# Side-chain replacements in a nanobody against a Streptomyces HxlR family regulator

Target, an HxlR family transcriptional regulator from Streptomyces: MVHRRHDPDVCGVTAAIAVIEGKWKTTLLWLLESGPHRPAALRRQVPGLTEKVLTVALREMEADGLVHREVHDVLPPKTVYSLTGFGRDLAEALGPLSDWGYRRLEKMTEAEAEAS

Starting nanobody (numbered sequentially, like the target, rather than by an antibody scheme): QVQLQESGGGLVQAGGSLRLSCAKSGRTAHLHTTGWFRQAPGKEREFVAAIKWSGGSTNYADSVKGRFTILRDKGMNTAYLQMNSLEPEDTAVYYCAATRFYTSSENLFAFWGQGTQVTVSS

Folding the sequences together gives this model.
């Protein structure tokens, strides 16, 4: 059964997953954990991330309250993204899940080596 | 929130050995990869070695294979770089770095130490 994003009966884990759906949002969340970034810096850190995809992902994360967008009034104008406190709380909450995920990846690597 | 502190740098003669340490503190429980990078004067920073924290698998730059060993002590939350058979070209500032990603790609390391100088005299 799939709960919709704003369903009042949704599991808290399901609600959290809804704000990180897609290929890039967890990656962006964690890169921003080290501090503010310009979009160009994020693109350099993530091969395959196009400007259009990055912009959409960051704007959705902003709408979900995870990141803050600041435009510096200089020439040329600079846009900088950083985590909100809410976004940082989410990044921390994902830590144990990430640990589990990487343990699974290690098991897959071991299984592939044994099968070869 | 995550602090990395390198130690163990210094001056050593060519052919000698040196062991660097990187103590991690703060919110470190979910950092999956810890590694070492170095930057020689006038050159770009380059990868040296990385270790996957949970499983212990390692990888190395070709220039240091067989001479350097990255080690971890999970209880002390510390990574080490054992550097043997040092050459003058190993002279650089050595940086500890960490990331939540399963990677050795510099661009995905989010947390960096301040660096420790290693100087290898001929």
């Amino acid at each position: 059964m799939v709960h919709r994003r704003h369903d009042p009966d949704v599991c808290g884990v399901t609600a959290a997953i809804a704000v990180i759906e897609g290929k890039w949002k967890t990656t962006l969340l964690w890169l921003l954990e080290s501090g503010p970034h310009r979009p160009a810096a994020l693109r350099r850190q993530v091969p395959g991330l196009t400007e259009k995809v990055l912009t959409v992902a960051l704007r959705e994360m902003e709408a979900d309250g995870l990141v803050h967008r600041e435009v510096h009034d200089v020439l040329p104008p600079k846009t900088v993204y950083s985590l909100t406190g809410f976004g940082r709380d989410l990044a921390e909450a994902l830590g144990p899940l990430s640990d589990w995920g990487y343990r699974r990846l290690e098991k897959m690597t071991e299984a592939e080596a044994e099968a070869s | 929130q995550v602090q990395l502190q390198e130690s163990g740098g210094g001056l050593v003669q060519a052919g000698g050995s040196l062991r660097l340490s990187c103590a991690k503190s703060g919110r470190t429980a979910h950092l999956h990869t810890t590694g070492w990078f170095r930057q020689a004067p006038g050159k770009e920073r380059e990868f040296v070695a990385a270790i996957k924290w949970s499983g212990g698998s390692t990888n190395y730059a070709d220039s240091v294979k067989g001479r350097f060993t990255i080690l971890r002590d999970k209880g002390m939350n510390t990574a080490y770089l054992q550097m043997n058979s040092l050459e003058p070209e190993d002279t650089a500032v050595y940086y500890c770095a960490a990331t939540r990603f399963y990677t050795s790609s510099e661009n995905l390391f989010a947390f960096w130490g301040q660096g420790t100088q290693v100087t290898v005299s001929s």

All structures and outcomes below are computed rather than measured, and real binding may differ.

## 1. Asn107→His

Asn107→His, in the binder's CDR3, is a predicted loss for binding. The asparagine rests against target Gln45 and makes two hydrogen bonds with it, one through its own backbone and one to the glutamine's backbone. With histidine, the complex has no reliable modelled arrangement. A rigid ring may be hard to fit so close to the target's main chain.

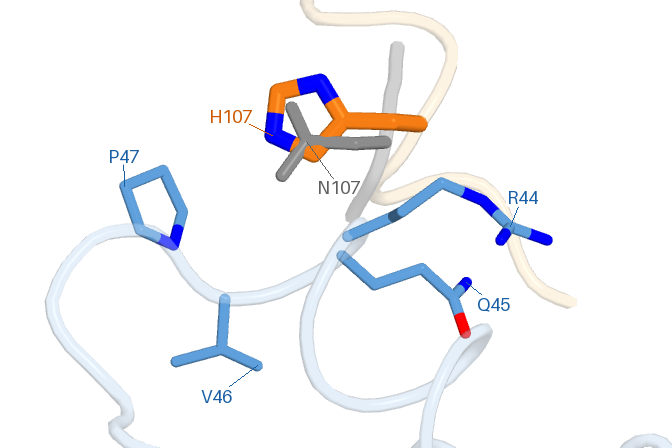
Asn107→His beside target Gln45, Val46 and Pro47, with the old side chain gray, the new one orange and target residues blue. Each close-up shows one of several predicted models, with close polar atoms joined by dashes; the text goes by what most predictions agree on, which may be fewer bonds.

## 2. Asn107→Leu

For Asn107→Leu, the computed binding verdict is neutral. Leucine gives up both hydrogen bonds but still lies against target Gln45 and now reaches Pro47. The added nonpolar contact plausibly offsets the lost polar ones, so asparagine appears dispensable. The starting design remains the running best.

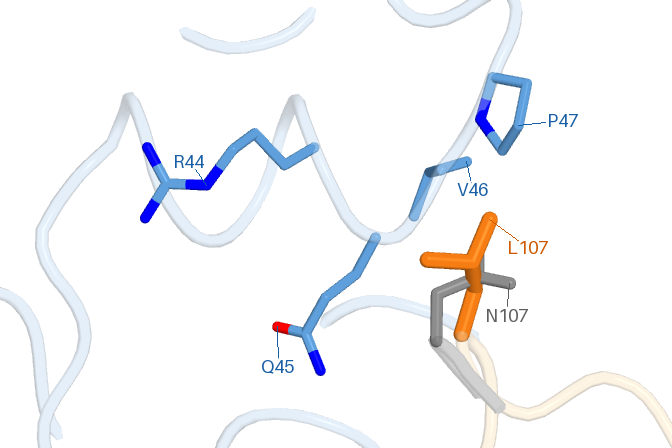
Asn107→Leu with target Arg44, Gln45, Val46 and Pro47.

## 3. His32→Leu

With His32→Leu, in CDR1, predicted binding worsens. The binder's histidine sits against the ring of target Tyr102, and the mutant cannot be placed on the target with confidence. Leucine offers neither a flat face nor hydrogen-bonding atoms, and either could matter here.

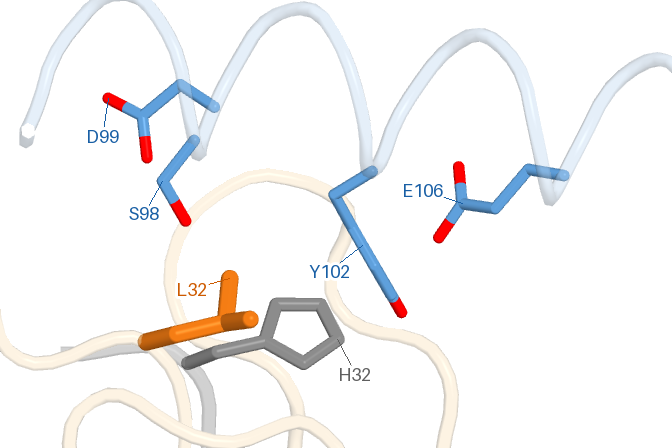
His32→Leu near target Ser98, Asp99 and Tyr102.

## 4. Ala29→Tyr/Arg100→Gln

The expected affinity of Ala29→Tyr/Arg100→Gln trails that of the running best. Binder Ala29, in CDR1, has no steady contact, whereas Arg100, in CDR3, lies against target Trp30 and forms a salt bridge with Glu33. The mutant's position is uncertain. Losing the charge pair is a plausible cause, but the bulk of the new tyrosine could also be responsible.

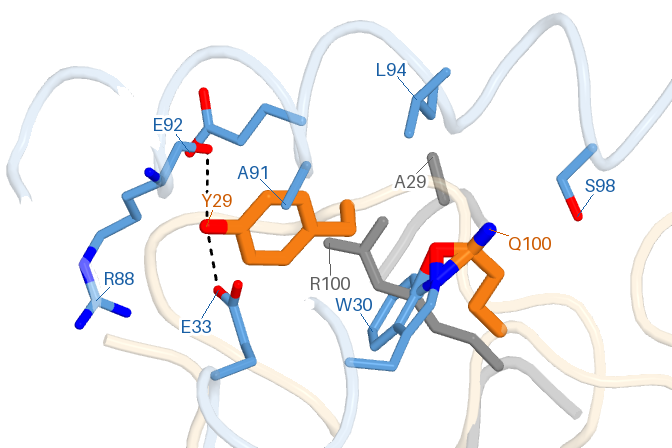
Ala29→Tyr/Arg100→Gln amid target residues including Trp30, Glu33, Arg88 and Glu92.

## 5. Phe101→Val

Here is what Phe101→Val does to this binder: it lowers predicted affinity. The CDR3 phenylalanine covers Thr27 and Leu31 on a target helix, and with valine no dependable binding mode emerges. Valine is also hydrophobic, but it may be too short to fill the space.

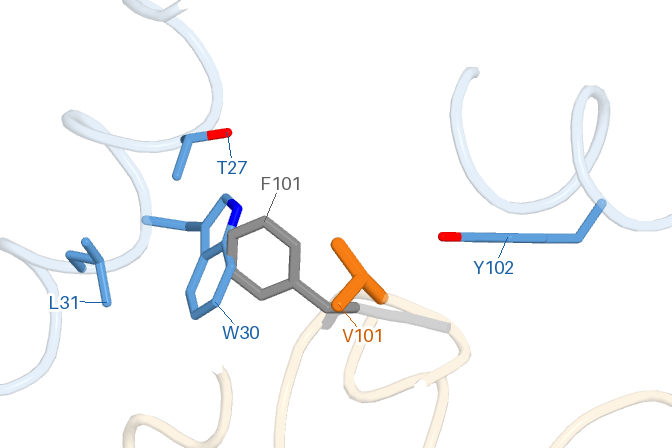
Phe101→Val facing target Thr27, Trp30, Leu31 and Tyr102.

## 6. Phe101→Asp

Phe101→Asp is a loss for modelled binding. The ring that meets target Thr27 and Leu31 gives way to a short carboxylate, and the binder's placement becomes unreliable. A charge shed of its water is costly, and this largely nonpolar patch probably offers little in return.

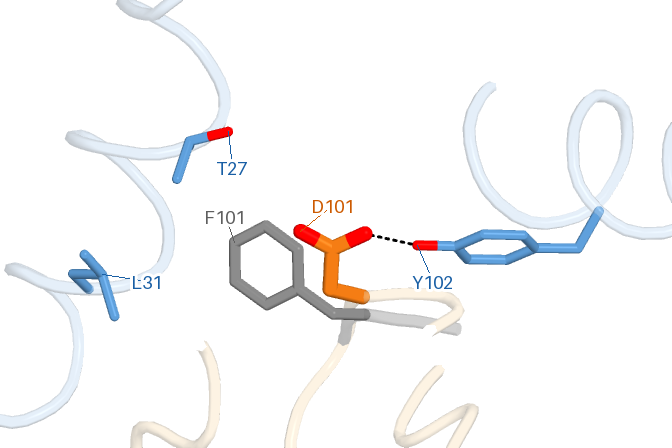
Phe101→Asp with target Thr27, Leu31 and Tyr102.

## 7. Phe101→Glu/Ala110→Tyr

Looking at Phe101→Glu/Ala110→Tyr, the predicted verdict is unfavorable. The mutant again puts an acid in place of the ring against target Thr27 and Leu31, and it enlarges a CDR3 alanine that only grazes target Ser34. No convincing complex results. The outcome agrees with that for aspartate, although crowding by the tyrosine cannot be excluded.

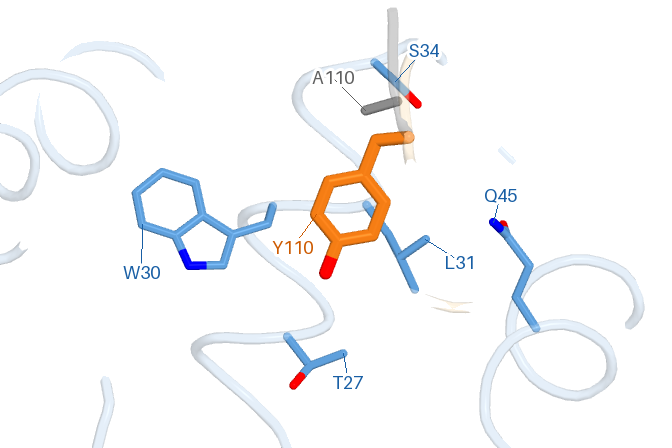
Ala110→Tyr near target Trp30, Leu31, Ser34 and Gln45.

## 8. Phe111→Leu

When Phe111→Leu is made in CDR3, binding is expected to worsen. The phenylalanine lies across target Glu33 and Ser34, while the leucine mutant finds no well-defined position. A broad ring may cover this stretch of helix better than a branched chain, or may help support the binder's own loop.

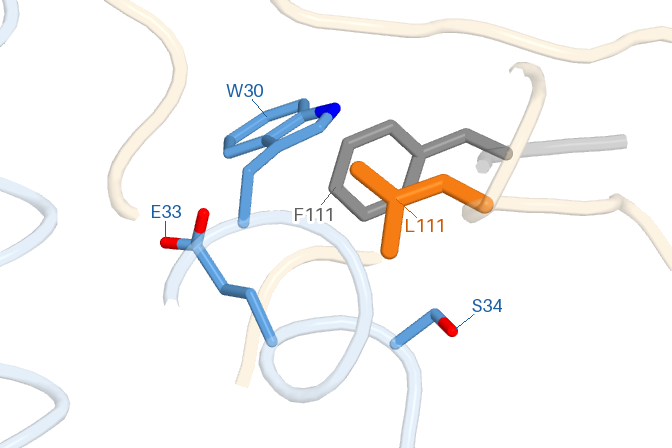
Phe111→Leu beside target Trp30, Glu33 and Ser34.

## 9. Leu108→Pro

The computed affinity conferred by Leu108→Pro falls short of the running best's. This CDR3 leucine only brushes target Leu31 and Gln45, yet replacing it leaves the docking in doubt. Such light contacts hardly explain the result. Proline restricts the backbone and removes an amide hydrogen, so it may distort the loop.

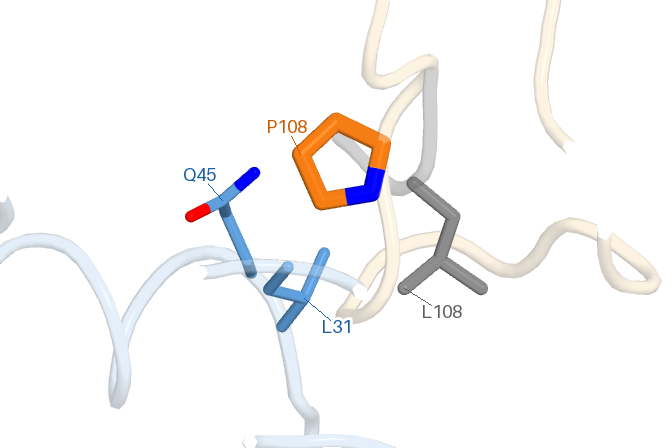
Leu108→Pro, laid onto the earlier design's pose, with target Leu31 and Gln45.

## 10. Ala29→Arg/Lys52→Phe

Ala29→Arg/Lys52→Phe keeps predicted affinity about the same. Neither binder position, in CDR1 and CDR2 respectively, touches the target steadily before or after. Binder Arg27 gains a contact with target Arg88, to no evident benefit. Large chemical changes seem to matter little at these two peripheral sites, and the pair is not kept.

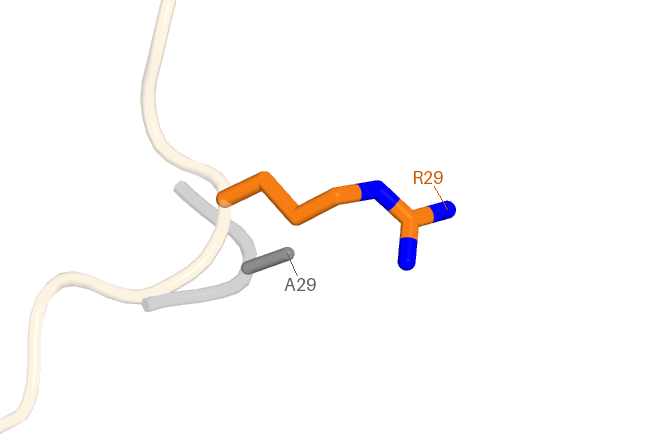
Ala29→Arg, with no target residue close enough to be drawn.

## 11. Ser54→Lys

Ser54→Lys, in CDR2, is predicted to be binding-neutral. The serine just reaches target Glu106, while the lysine lies against target Asp99 and forms a salt bridge with it. Meanwhile, binder Arg27 comes close to the like charge of target Arg88. That repulsion may cancel the gain, or an exposed salt bridge may simply be worth little. The starting design is still the running best.

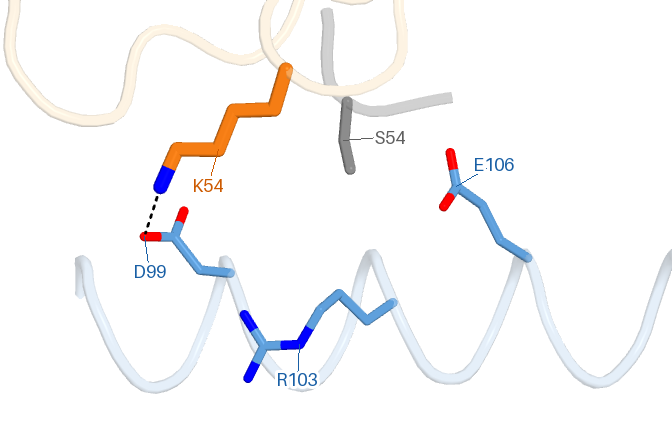
Ser54→Lys with target Asp99, Arg103 and Glu106.

## 12. Asn107→Gly

For Asn107→Gly, the modelled binding verdict is favorable. Glycine keeps the backbone hydrogen bond to target Gln45 and loses the other contacts, so the contacts alone do not explain the gain. Its conformational freedom may let CDR3 settle with less strain, which would fit histidine faring worse and leucine only breaking even. This mutant becomes the running best.

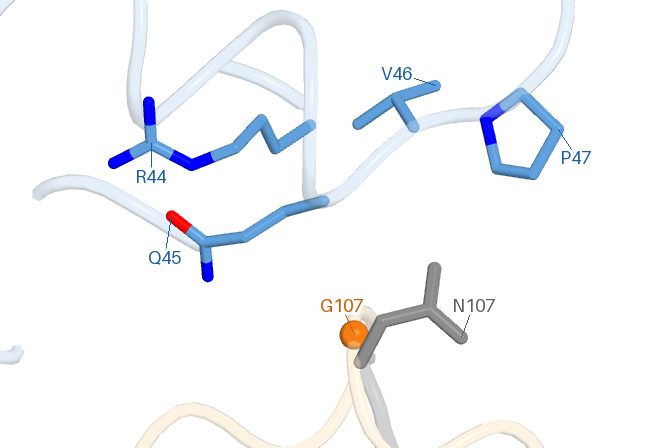
Asn107→Gly beside target Arg44, Gln45, Val46 and Pro47.

## 13. Tyr102→Arg/Ser105→Val

With Tyr102→Arg/Ser105→Val, both in the binder's CDR3, predicted binding improves. Arginine preserves the backbone hydrogen bond and packing with the target's own Tyr102, and it turns a hydrogen bond with target Glu106 into a salt bridge. Valine meets target Pro47, where serine had no steady contact. Binder His32 loses a hydrogen bond to target Ser98.

Both new contacts are chemically well matched, so the credit cannot be divided. The two replacements are carried forward with Gly107.

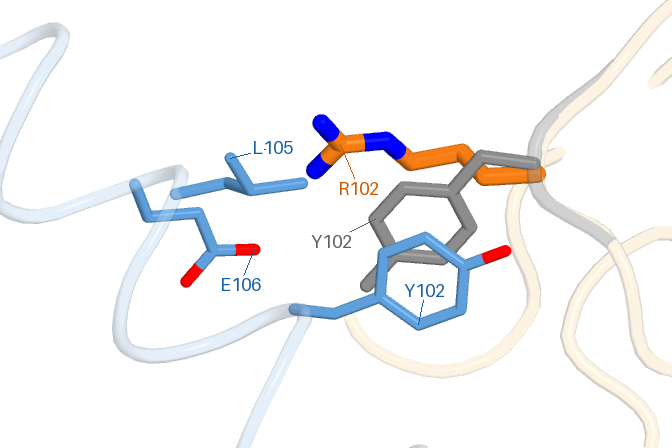
Binder Tyr102→Arg with target Tyr102, Leu105 and Glu106.

## 14. His30→Leu/Arg102→Asn

The expected affinity of His30→Leu/Arg102→Asn trails that of the running best by a wide margin. Binder His30, in CDR1, nestles against target Gly95, Pro96 and Asp99 and hydrogen-bonds to the aspartate. Binder Arg102 engages target Tyr102 and Glu106. The mutant has no trustworthy placement. Leucine cannot make the histidine's hydrogen bond, and asparagine lacks the arginine's reach and charge, so either or both may be at fault.

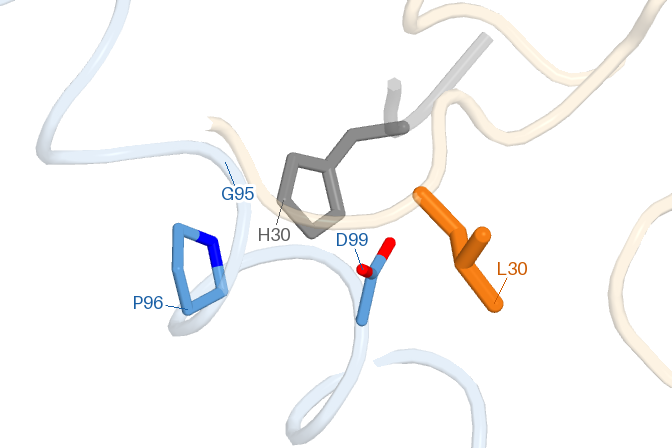
His30→Leu against target Gly95, Pro96 and Asp99.

## 15. Arg27→His/Ala110→Thr

Arg27→His/Ala110→Thr sharply lowers predicted affinity. At CDR1 position 27, old and new side chains alike make only glancing contact with target Glu92. At position 110, threonine still touches target Leu31, but the alanine's backbone hydrogen bond to Ser34 is gone. Binder His30 also loses its packing against target Asp99. The branched threonine may push the binder out of register, though the two replacements are not tested separately.

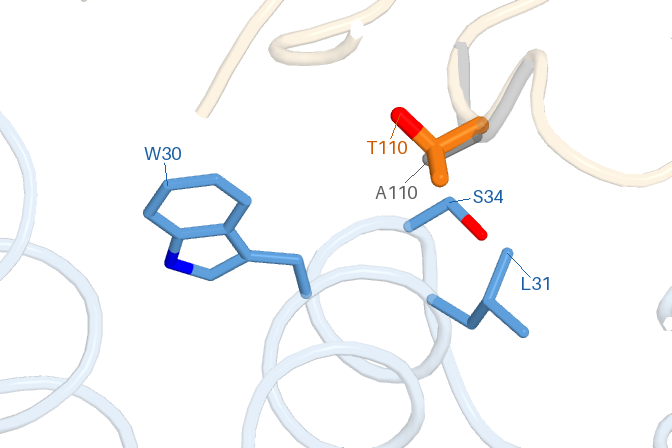
Ala110→Thr beside target Trp30, Leu31 and Ser34.

## 16. Phe101→Ile

Phe101→Ile is a computed gain for binding. In the running best, the phenylalanine contacts target Thr27 and Trp30. Isoleucine keeps both partners, and binder Leu108 now rests against target Val46. One carbon larger than valine, isoleucine may fill the site while letting the loop sit closer than the ring allows. The comparison is imperfect, because valine was tried on the starting design. This mutant becomes the running best.

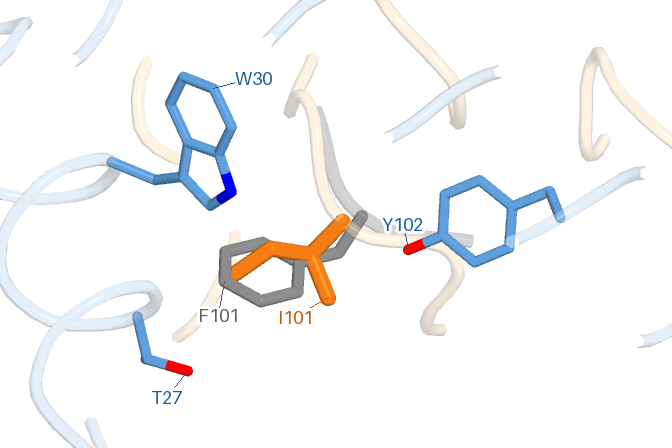
Phe101→Ile facing target Thr27, Trp30 and Tyr102.

## 17. Ser104→Thr

Looking at Ser104→Thr, the predicted verdict is neutral. Although the position lies in CDR3, neither side chain makes lasting contact with the target. The added methyl group apparently has nothing to engage, and serine stays.

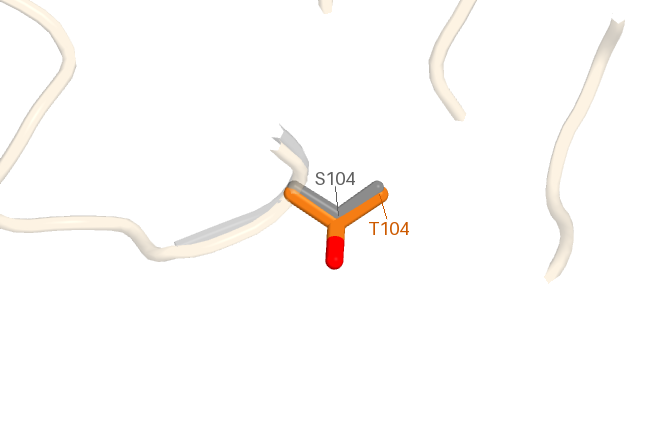
Ser104→Thr, with no target residue near enough to be shown.

## 18. Arg102→Phe

With Arg102→Phe, modelled binding worsens. Both binder residues lie against target Tyr102 and hydrogen-bond to it through the backbone, so these contacts do not explain the difference. Tyrosine and arginine have each reached target Glu106 in earlier designs, although the running best shows no steady salt bridge there. A long side chain with a polar tip may suit this acidic neighborhood better than a bare ring. Arginine is retained.

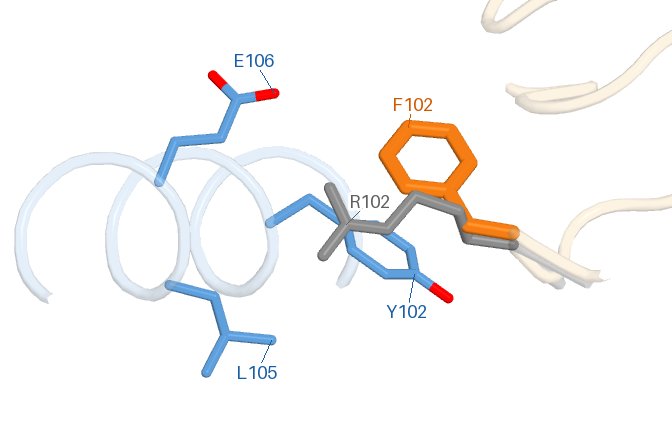
Binder Arg102→Phe with target Tyr102, Leu105 and Glu106.

## 19. Arg27→Phe/Lys52→Phe

The predicted affinity conferred by Arg27→Phe/Lys52→Phe roughly equals that of the running best. Binder position 27 trades a salt bridge with target Glu92 for packing against the same residue, and position 52 again has no steady contact. The charge pair therefore seems replaceable. Neither replacement is kept.

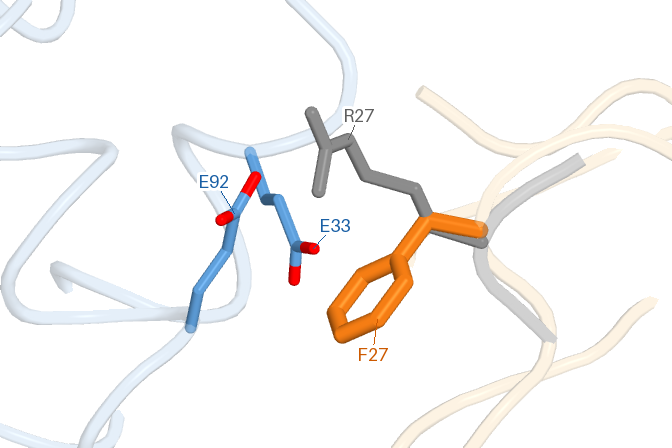
Arg27→Phe near target Glu33 and Glu92.

## The best design and what the target wants

The best design carries Phe101→Ile/Tyr102→Arg/Ser105→Val/Asn107→Gly, all in CDR3. Its interface is modelled with confidence, and it is predicted to bind far better than the starting nanobody.

Final sequence: QVQLQESGGGLVQAGGSLRLSCAKSGRTAHLHTTGWFRQAPGKEREFVAAIKWSGGSTNYADSVKGRFTILRDKGMNTAYLQMNSLEPEDTAVYYCAATRIRTSVEGLFAFWGQGTQVTVSS

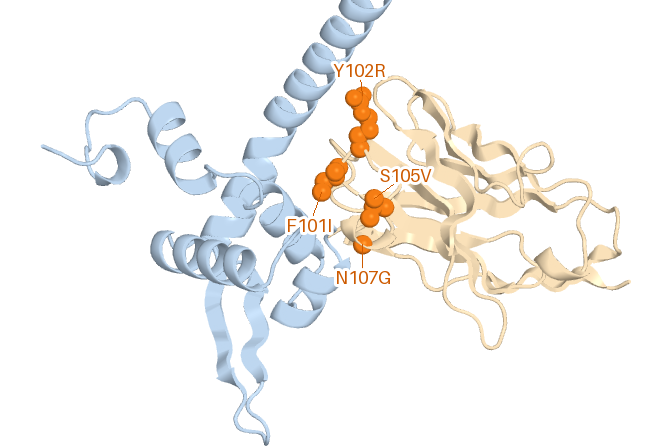
The whole final complex, with the target pale blue, the binder pale orange and the side chains that differ from the start as orange spheres.

The predictions favor a close CDR3 fit along the target helix running from Thr27 to Ser34. Binder position 101 needs a sizeable hydrophobic side chain against target Thr27 and Trp30, with isoleucine the best of those tried. Binder Phe111 suits target Glu33 and Ser34. Arg100, paired with target Glu33, and a small Ala110, hydrogen-bonded through its backbone to target Ser34, also appear worth keeping, though each was changed only alongside another residue.

At target Gln45, Val46 and Pro47, the models favor glycine at binder position 107, with nonpolar contacts from Leu108 and Val105. Along the target helix from Gly95 to Glu106, they favor binder His30 and His32, which both hydrogen-bond to target Asp99 in the final design, and a long, polar-tipped residue such as arginine at binder position 102. The individual contributions of Val105 and His30 remain untested.

The predictions argue against valine or an acid at binder position 101, leucine at 32 or 111, histidine at 107, proline at 108 and phenylalanine at 102. They offer little reward for the changes tried at positions 27, 29, 52, 54 and 104, even where a new salt bridge forms.